Q: How does a nanobody grip a surface where greasy side chains lie among charged ones? It has to cover the first kind without stranding the second away from water or a partner. The site here is on D-ribose pyranase.

The target sequence: MSGRRPTLSEVLDLLGHGERVFIIHRLGPHECEAVVEGTIEEVKKTAAVEVCGDNIVERIAGELSDASDPWDDAVPILIITIGGKGANL

The starting nanobody: QVQLVESGGALVQPGGSLRLSCAASGFTSSIAIHRWYRQAPGKEREWVAGIDDTRNHPSYEDSVEGRFTISRDDARNTVYLQMNSLKPEDTAVYYCTKRTFDLDDEESRTYWGQGTQVTVSS

Predicted structure:
């Protein structure tokens, strides 16, 4: 197990239900698409996460929100970037 | 001058239908997620539905699945929430959100609309 990159499902299983995530799918060097955002509890219910659960996580970065959100300004979010399925590259 | 503007909220009888609109303007990034939230008086905000910008994968909170449909019209930069079979417990202020991702600096931002009131009452 040491040295392999985890799948999206494996990473999401390690995070607390109240953690907020924004999942990005990298399709190429200059092409990304947004998959889903929300708390762990919310995103695990989505078809998007079911479809991408086996995709390899390539990057995890934390940031503070700098948005006009009236309820959770400055709430930390994890940006999770996924790549392809099953391939360890 | 980025802006999200909700519309379509109204008073409706139980069993009725409404379509909410969320018009987006001024945004330069196309990498984003749109979501609808709602908040009833005295309650915590709850997520209702979400849709990505490229995969058209809708997602729903359990109590609205089968009754609500999120969709988008890219030509109008607008996201919709079609609400059918409305119940008194759907009464809330509905907010749309957009979370963008900037590929160059790999940072995100969340934007909120001002909200639109939906009231389901006989």
């Amino acid at each position: 197990m040491s040295g392999r990159r985890p799948t999206l499902s494996e990473v999401l299983d390690l995070l607390g239900h109240g953690e907020r995530v924004f999942i990005i799918h990298r399709l190429g060097p200059h092409e990304c698409e947004a998959v889903v955002e929300g708390t762990i509890e919310e995103v695990k219910k989505t078809a998007a996460v079911e479809v991408c659960g086996d995709n390899i996580v390539e990057r995890i970065a934390g940031e503070l929100s700098d948005a006009s959100d009236p309820w959770d300004d400055a709430v930390p979010i994890l940006i999770i970037t996924i790549g392809g399925k099953g391939a360890n590259l | 001058q980025v802006q999200l503007v909700e519309s379509g909220g109204a008073l409706v009888q139980p069993g009725g239908s409404l379509r909410l609109s969320c018009a987006a303007s001024g945004f330069t990034s196309s990498i984003a997620i749109h979501r609808w939230y709602r908040q009833a008086p005295g309650k915590e905000r709850e997520w209702v539905a979400g849709i990505d910008d490229t995969r058209n994968h809708p997602s729903y909170e359990d109590s609205v699945e089968g009754r609500f449909t999120i969709s988008r019209d890219d030509a109008r930069n607008t996201v919709y929430l079609q609400m059918n079979s409305l119940k008194p417990e759907d009464t809330a202020v509905y907010y749309c959100t957009k979370r963008t991702f900037d590929l160059d600096d790999e940072e995100s931002r969340t934007y909120w609309g001002q909200g639109t009131q939906v009231t389901v009452s006989s």

A: The target's strands display hydrophobic F22, I24, I77 and I79 alongside acidic E33, E37 and E63. The nanobody meets them with its three binding loops, CDR1 to CDR3. All structures and binding outcomes here are computed, not measured. Numbering is sequential along each chain, not by an antibody scheme.

Q: With I33W, does the binder become less sticky?

A: Yes, it is predicted to be less sticky. In CDR1, I33 nestles against target F22, A34, V35, V36 and E37. With tryptophan, the binder has no reliable placement, so the new contacts are unknown. The large ring probably overfills the space.

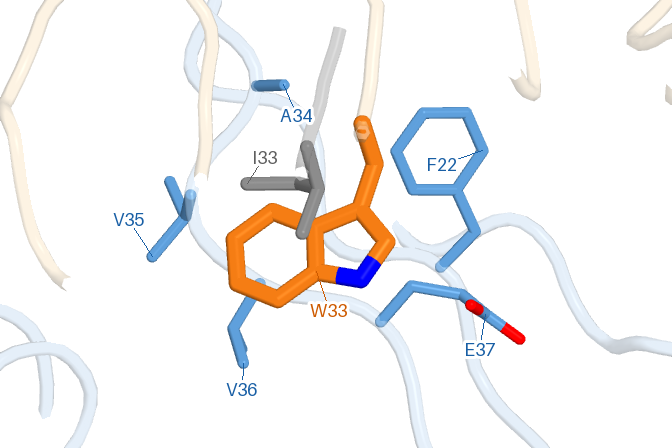
I33W beside target F22, A34, V35, V36 and E37, with the old side chain gray, the new one orange and target residues blue. The close-ups each come from a single predicted structure, whose polar contacts are dashed; the text counts only contacts that most of the models share.

Q: Is S108D tolerated without loss of affinity?

A: No, predicted affinity drops. S108 in CDR3 touches target F22 and hydrogen-bonds to target E63 through both backbone and side chain. The variant's binding geometry is uncertain, but aspartate plausibly repels that glutamate.

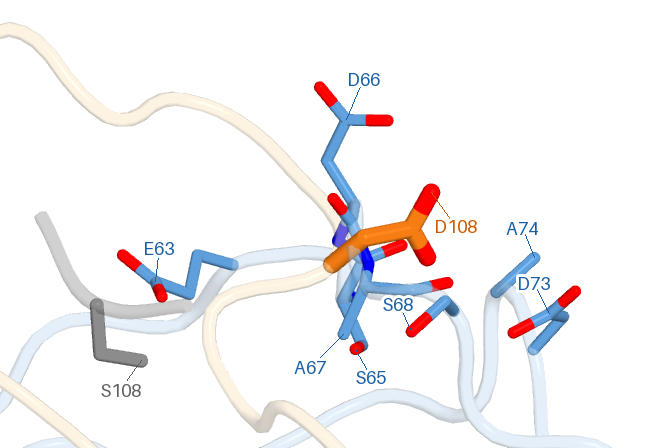
S108D laid onto the earlier design's pose, near target E63, S65 and D66.

Q: Does S108N tighten or loosen the modelled complex?

A: It loosens it, and no convincing arrangement emerges. Asparagine is neutral, so charge cannot be the whole story here. Its amide may be unable to reproduce serine's hydrogen bond to target E63.

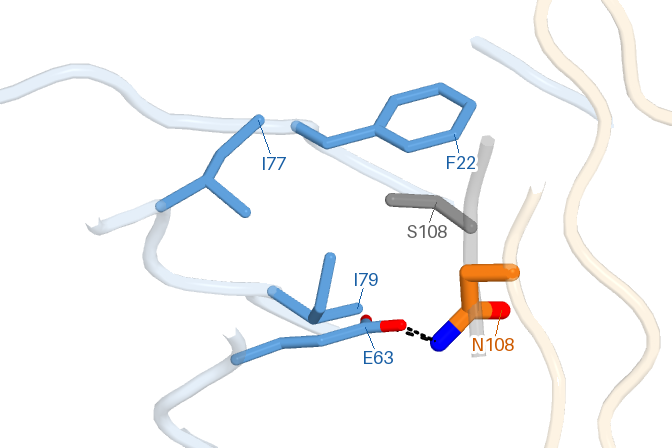
S108N with target F22, E63, I77 and I79.

Q: Rank R99L against the current lead, still the starting design. Which binds more strongly?

A: The lead, by prediction. R99 in CDR3 lies against target F22 and I77 and forms a salt bridge with target E37. The leucine variant cannot be placed with confidence. It keeps a greasy surface, but presumably leaves the glutamate short of a partner.

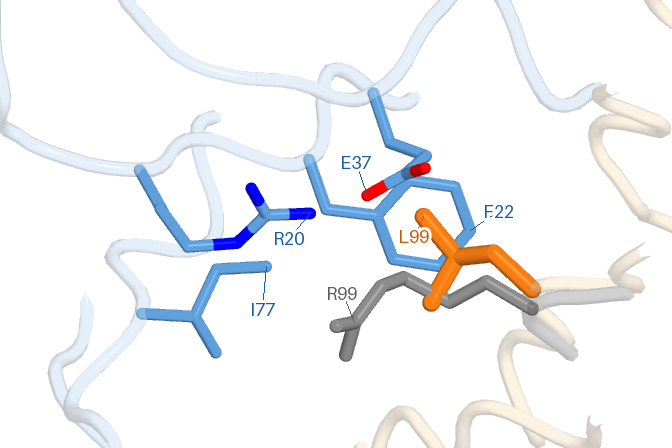
R99L laid onto the earlier design's pose, with target R20, F22, E37 and I77.

Q: Does S108K impair binding?

A: Yes, computed binding is impaired. Lysine might seem a natural match for target E63, yet serine's well-defined contacts give way to an uncertain placement. A long, charged chain may fit badly so near target F22.

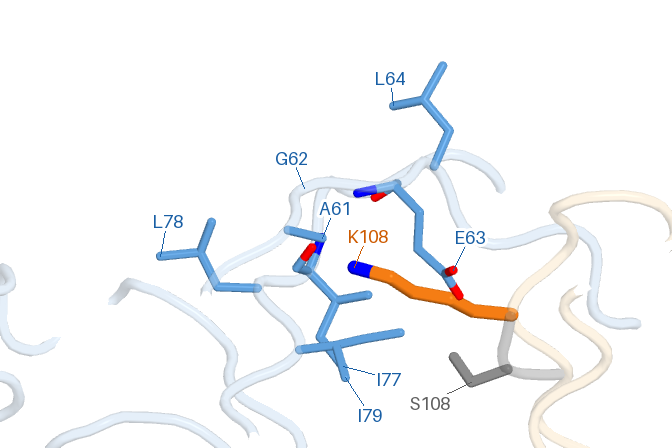
S108K laid onto the earlier design's pose, near target E63, I77 and I79.

Q: Would you class T54D as affinity-enhancing, affinity-reducing or neutral?

A: Affinity-reducing, in the model. T54 in CDR2 hydrogen-bonds to target E33. The variant has no dependable pose, but replacing a hydroxyl with a negative charge beside glutamate probably turns attraction into repulsion.

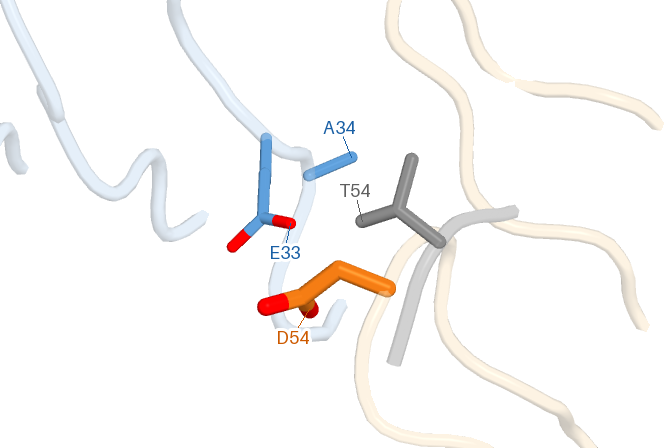
T54D with target E33 and A34.

Q: Does E107R make the binder less sticky?

A: No, it is predicted to be stickier, and it becomes the current lead. Old and new side chains at this CDR3 position only graze target E63 and I79, so direct contacts don't explain the gain. Trading negative charge for positive may suit the acidic surroundings.

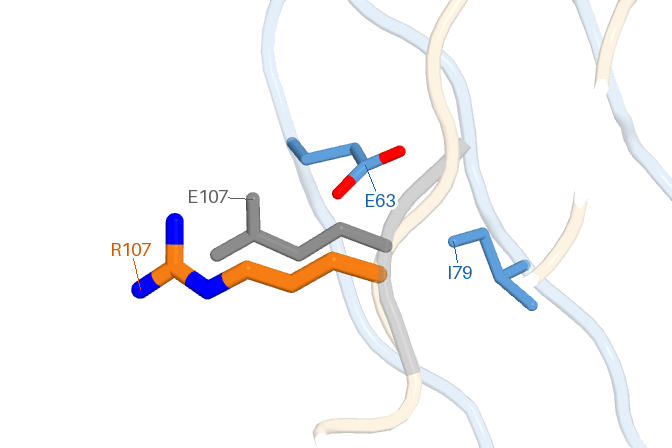
E107R with target E63 and I79.

Q: On top of E107R, is H57F tolerated?

A: Yes, and predicted affinity even improves, making E107R/H57F the current lead. In CDR2, histidine rests on target A47, while phenylalanine also reaches target A48 and V51. A nonpolar ring likely covers this hydrophobic helical patch better than polar histidine does.

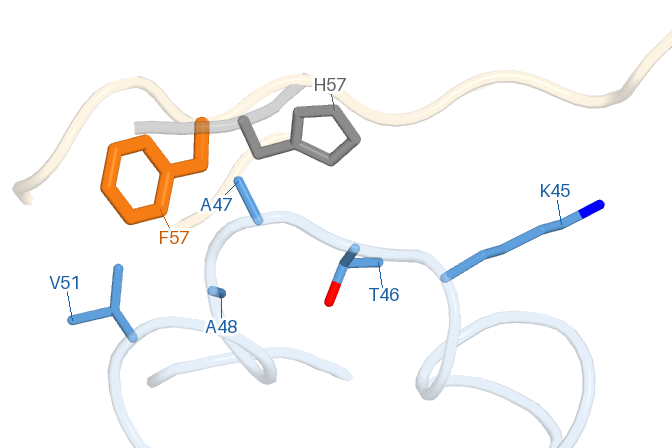
H57F with target K45, T46, A47, A48 and V51.

Q: In this background, does S108K tighten or loosen the complex?

A: It loosens the modelled complex greatly. Serine still contacts target F22 and E63 in the lead, whereas lysine again leaves the binder without a trustworthy placement. The gains elsewhere evidently don't make up for it.

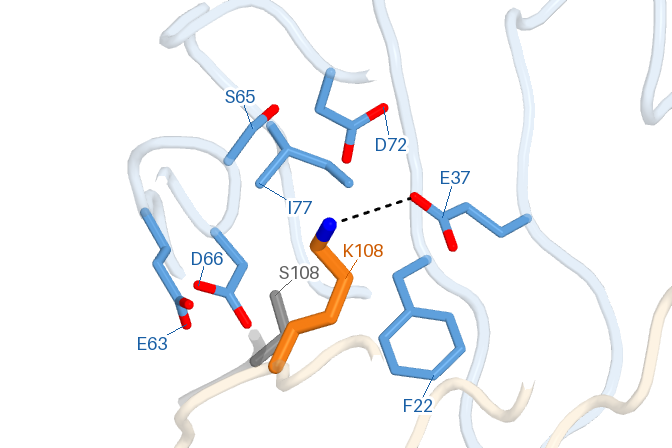
S108K with target F22, E37, E63 and I77.

Q: Which binds more strongly, the H34T variant or the current lead?

A: The variant is predicted to be stronger, so the lead becomes E107R/H57F/H34T. Neither residue at this CDR1 position keeps in contact with the target, and binder R35 even loses its salt bridge to target E37. The contacts don't account for the improvement; threonine might support the loop's shape.

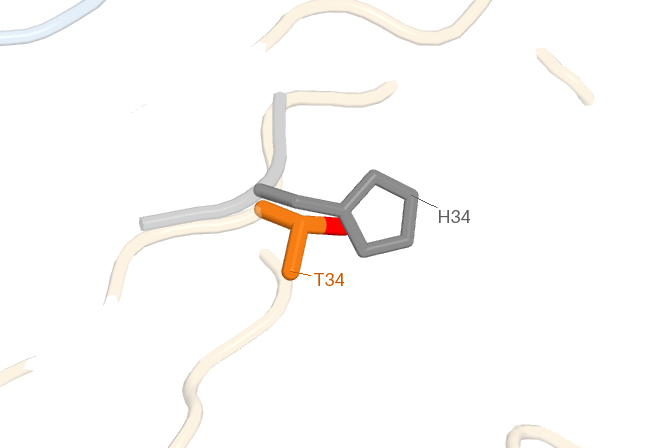
H34T, with no target residue close enough to be drawn.

Q: Does R99K impair binding?

A: Yes, modelled binding weakens. Lysine still lies against target F22, E37 and I77, but lacks arginine's salt bridge to E37. Binder R35 regains its own bridge to that glutamate, which apparently isn't enough. Together with the leucine trial, this suggests that arginine's reach and branched tip matter, beyond charge or packing alone.

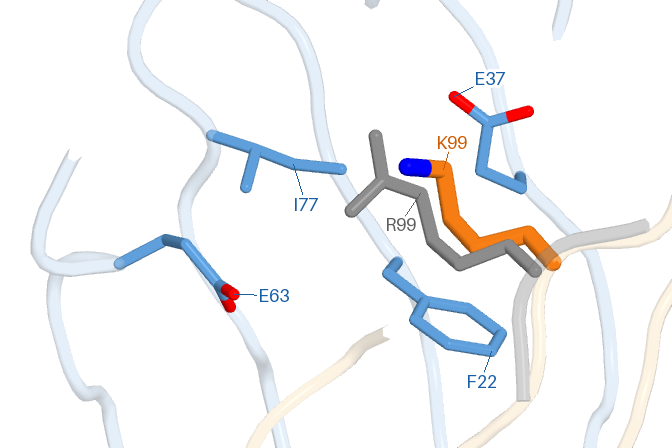
R99K with target F22, E37, E63 and I77.

Q: Is F101Y affinity-enhancing, affinity-reducing or neutral?

A: About neutral in the prediction, so the lead keeps phenylalanine. Either ring at this CDR3 position sits on target F22, I24 and I79. The shared aromatic surface seems to do the work, with little effect from the added hydroxyl.

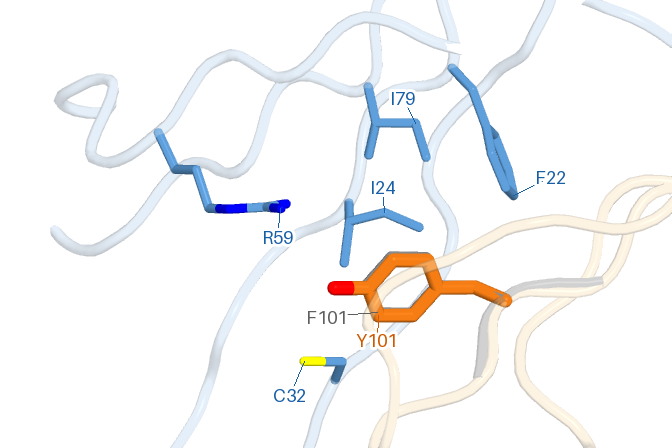
F101Y with target F22, I24, C32, R59 and I79.

Q: With A32F, does the binder lose stickiness?

A: Yes, it is expected to be less sticky. In CDR1, alanine and phenylalanine alike only brush target A34. The changes appear in CDR2: binder D53 gains packing and a hydrogen bond with target A34, and binder T54 hydrogen-bonds to target E33, but binder R55 stops leaning on target H25. The bulky ring may disturb the neighbouring loop, though these mixed changes don't settle the cause.

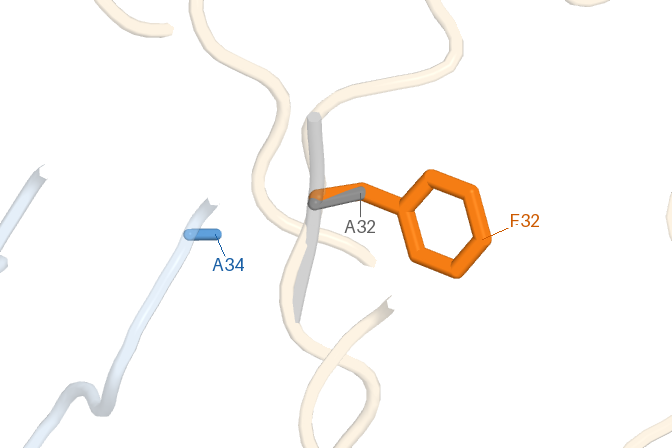
A32F with target A34.

Q: Is R55N tolerated without loss of affinity?

A: No, predicted affinity falls sharply. R55 in CDR2 lies against target H25, hydrogen-bonds to it and forms a salt bridge with target E33. Asparagine merely skims E33, probably being too short, as well as uncharged, to stand in. Binder R35 recovers its bridge to target E37 without rescuing the design.

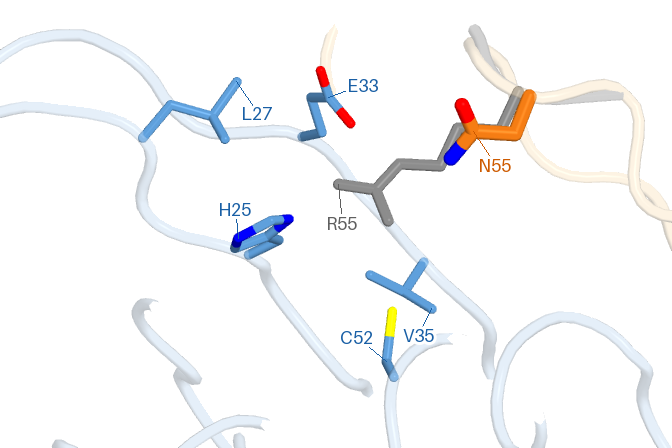
R55N with target H25, L27, E33, V35 and C52.

Q: Does S108G tighten or loosen the complex?

A: It loosens the computed complex. Glycine keeps the backbone hydrogen bond to target E63 but gives up the side-chain bond and the contact with target F22. Binder R35 also trades its hydrogen bond to the backbone of target E37 for a salt bridge. An unfilled space or a floppier loop could explain the loss.

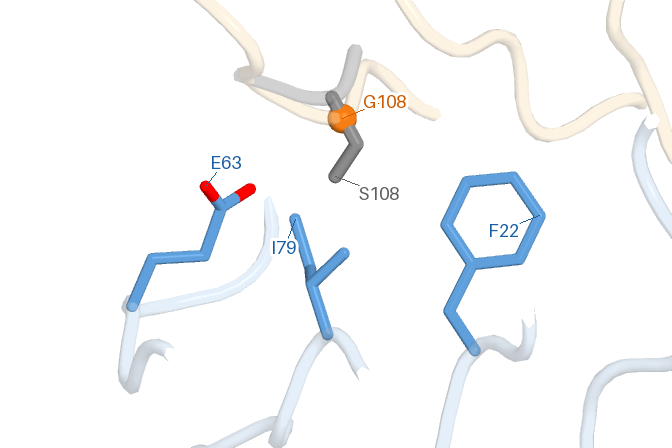
S108G with target F22, E63 and I79.

Q: How does S108L rank against the current lead?

A: Their predicted binding looks equivalent, so serine stays. Leucine loses the side-chain hydrogen bond to target E63, keeps the backbone one, and spreads over target F22, E63, I77 and I79. Elsewhere, binder T54 gains a hydrogen bond to target E33, binder F57 reaches target V35, and binder E106 loses its packing against target R59. Added hydrophobic contact may repay the missing bond, which suggests that size alone doesn't explain the other swaps here.

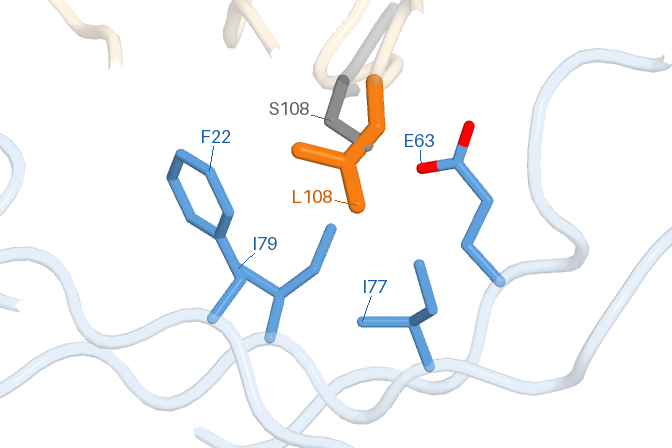
S108L with target F22, E63, I77 and I79.

Q: Which design is best overall?

A: H34T/H57F/E107R, which is predicted to bind far better than the start and has a confidently modelled interface.

Its sequence: QVQLVESGGALVQPGGSLRLSCAASGFTSSIAITRWYRQAPGKEREWVAGIDDTRNFPSYEDSVEGRFTISRDDARNTVYLQMNSLKPEDTAVYYCTKRTFDLDDERSRTYWGQGTQVTVSS

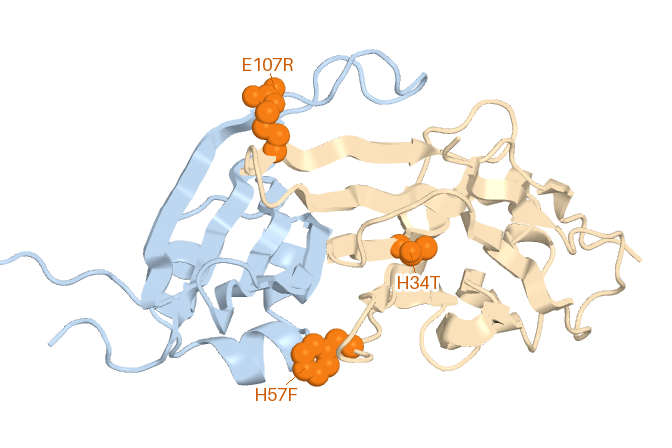
The whole final complex, with the target pale blue, the binder pale orange and the H34T/H57F/E107R side chains as orange spheres.

Q: What does this target want from a binder?

A: The predictions favor hydrophobic cover combined with well-placed arginines. Binder I33 and an aromatic ring at 101, phenylalanine or tyrosine, cover the region around target F22, while binder F57 covers target A47, A48 and V51. Binder R55 pairs with target E33, and binder R99 with target E37, where even lysine falls short. Binder position 108 does best with serine's hydrogen bond or leucine's packing. The model also prefers R107 and T34 in the binder, though they make little or no direct contact.

In the binder, the predictions argue against bulky rings at 32 and 33, aspartate at 54, shortening the arginines at 55 and 99, and aspartate, asparagine, lysine or glycine at 108.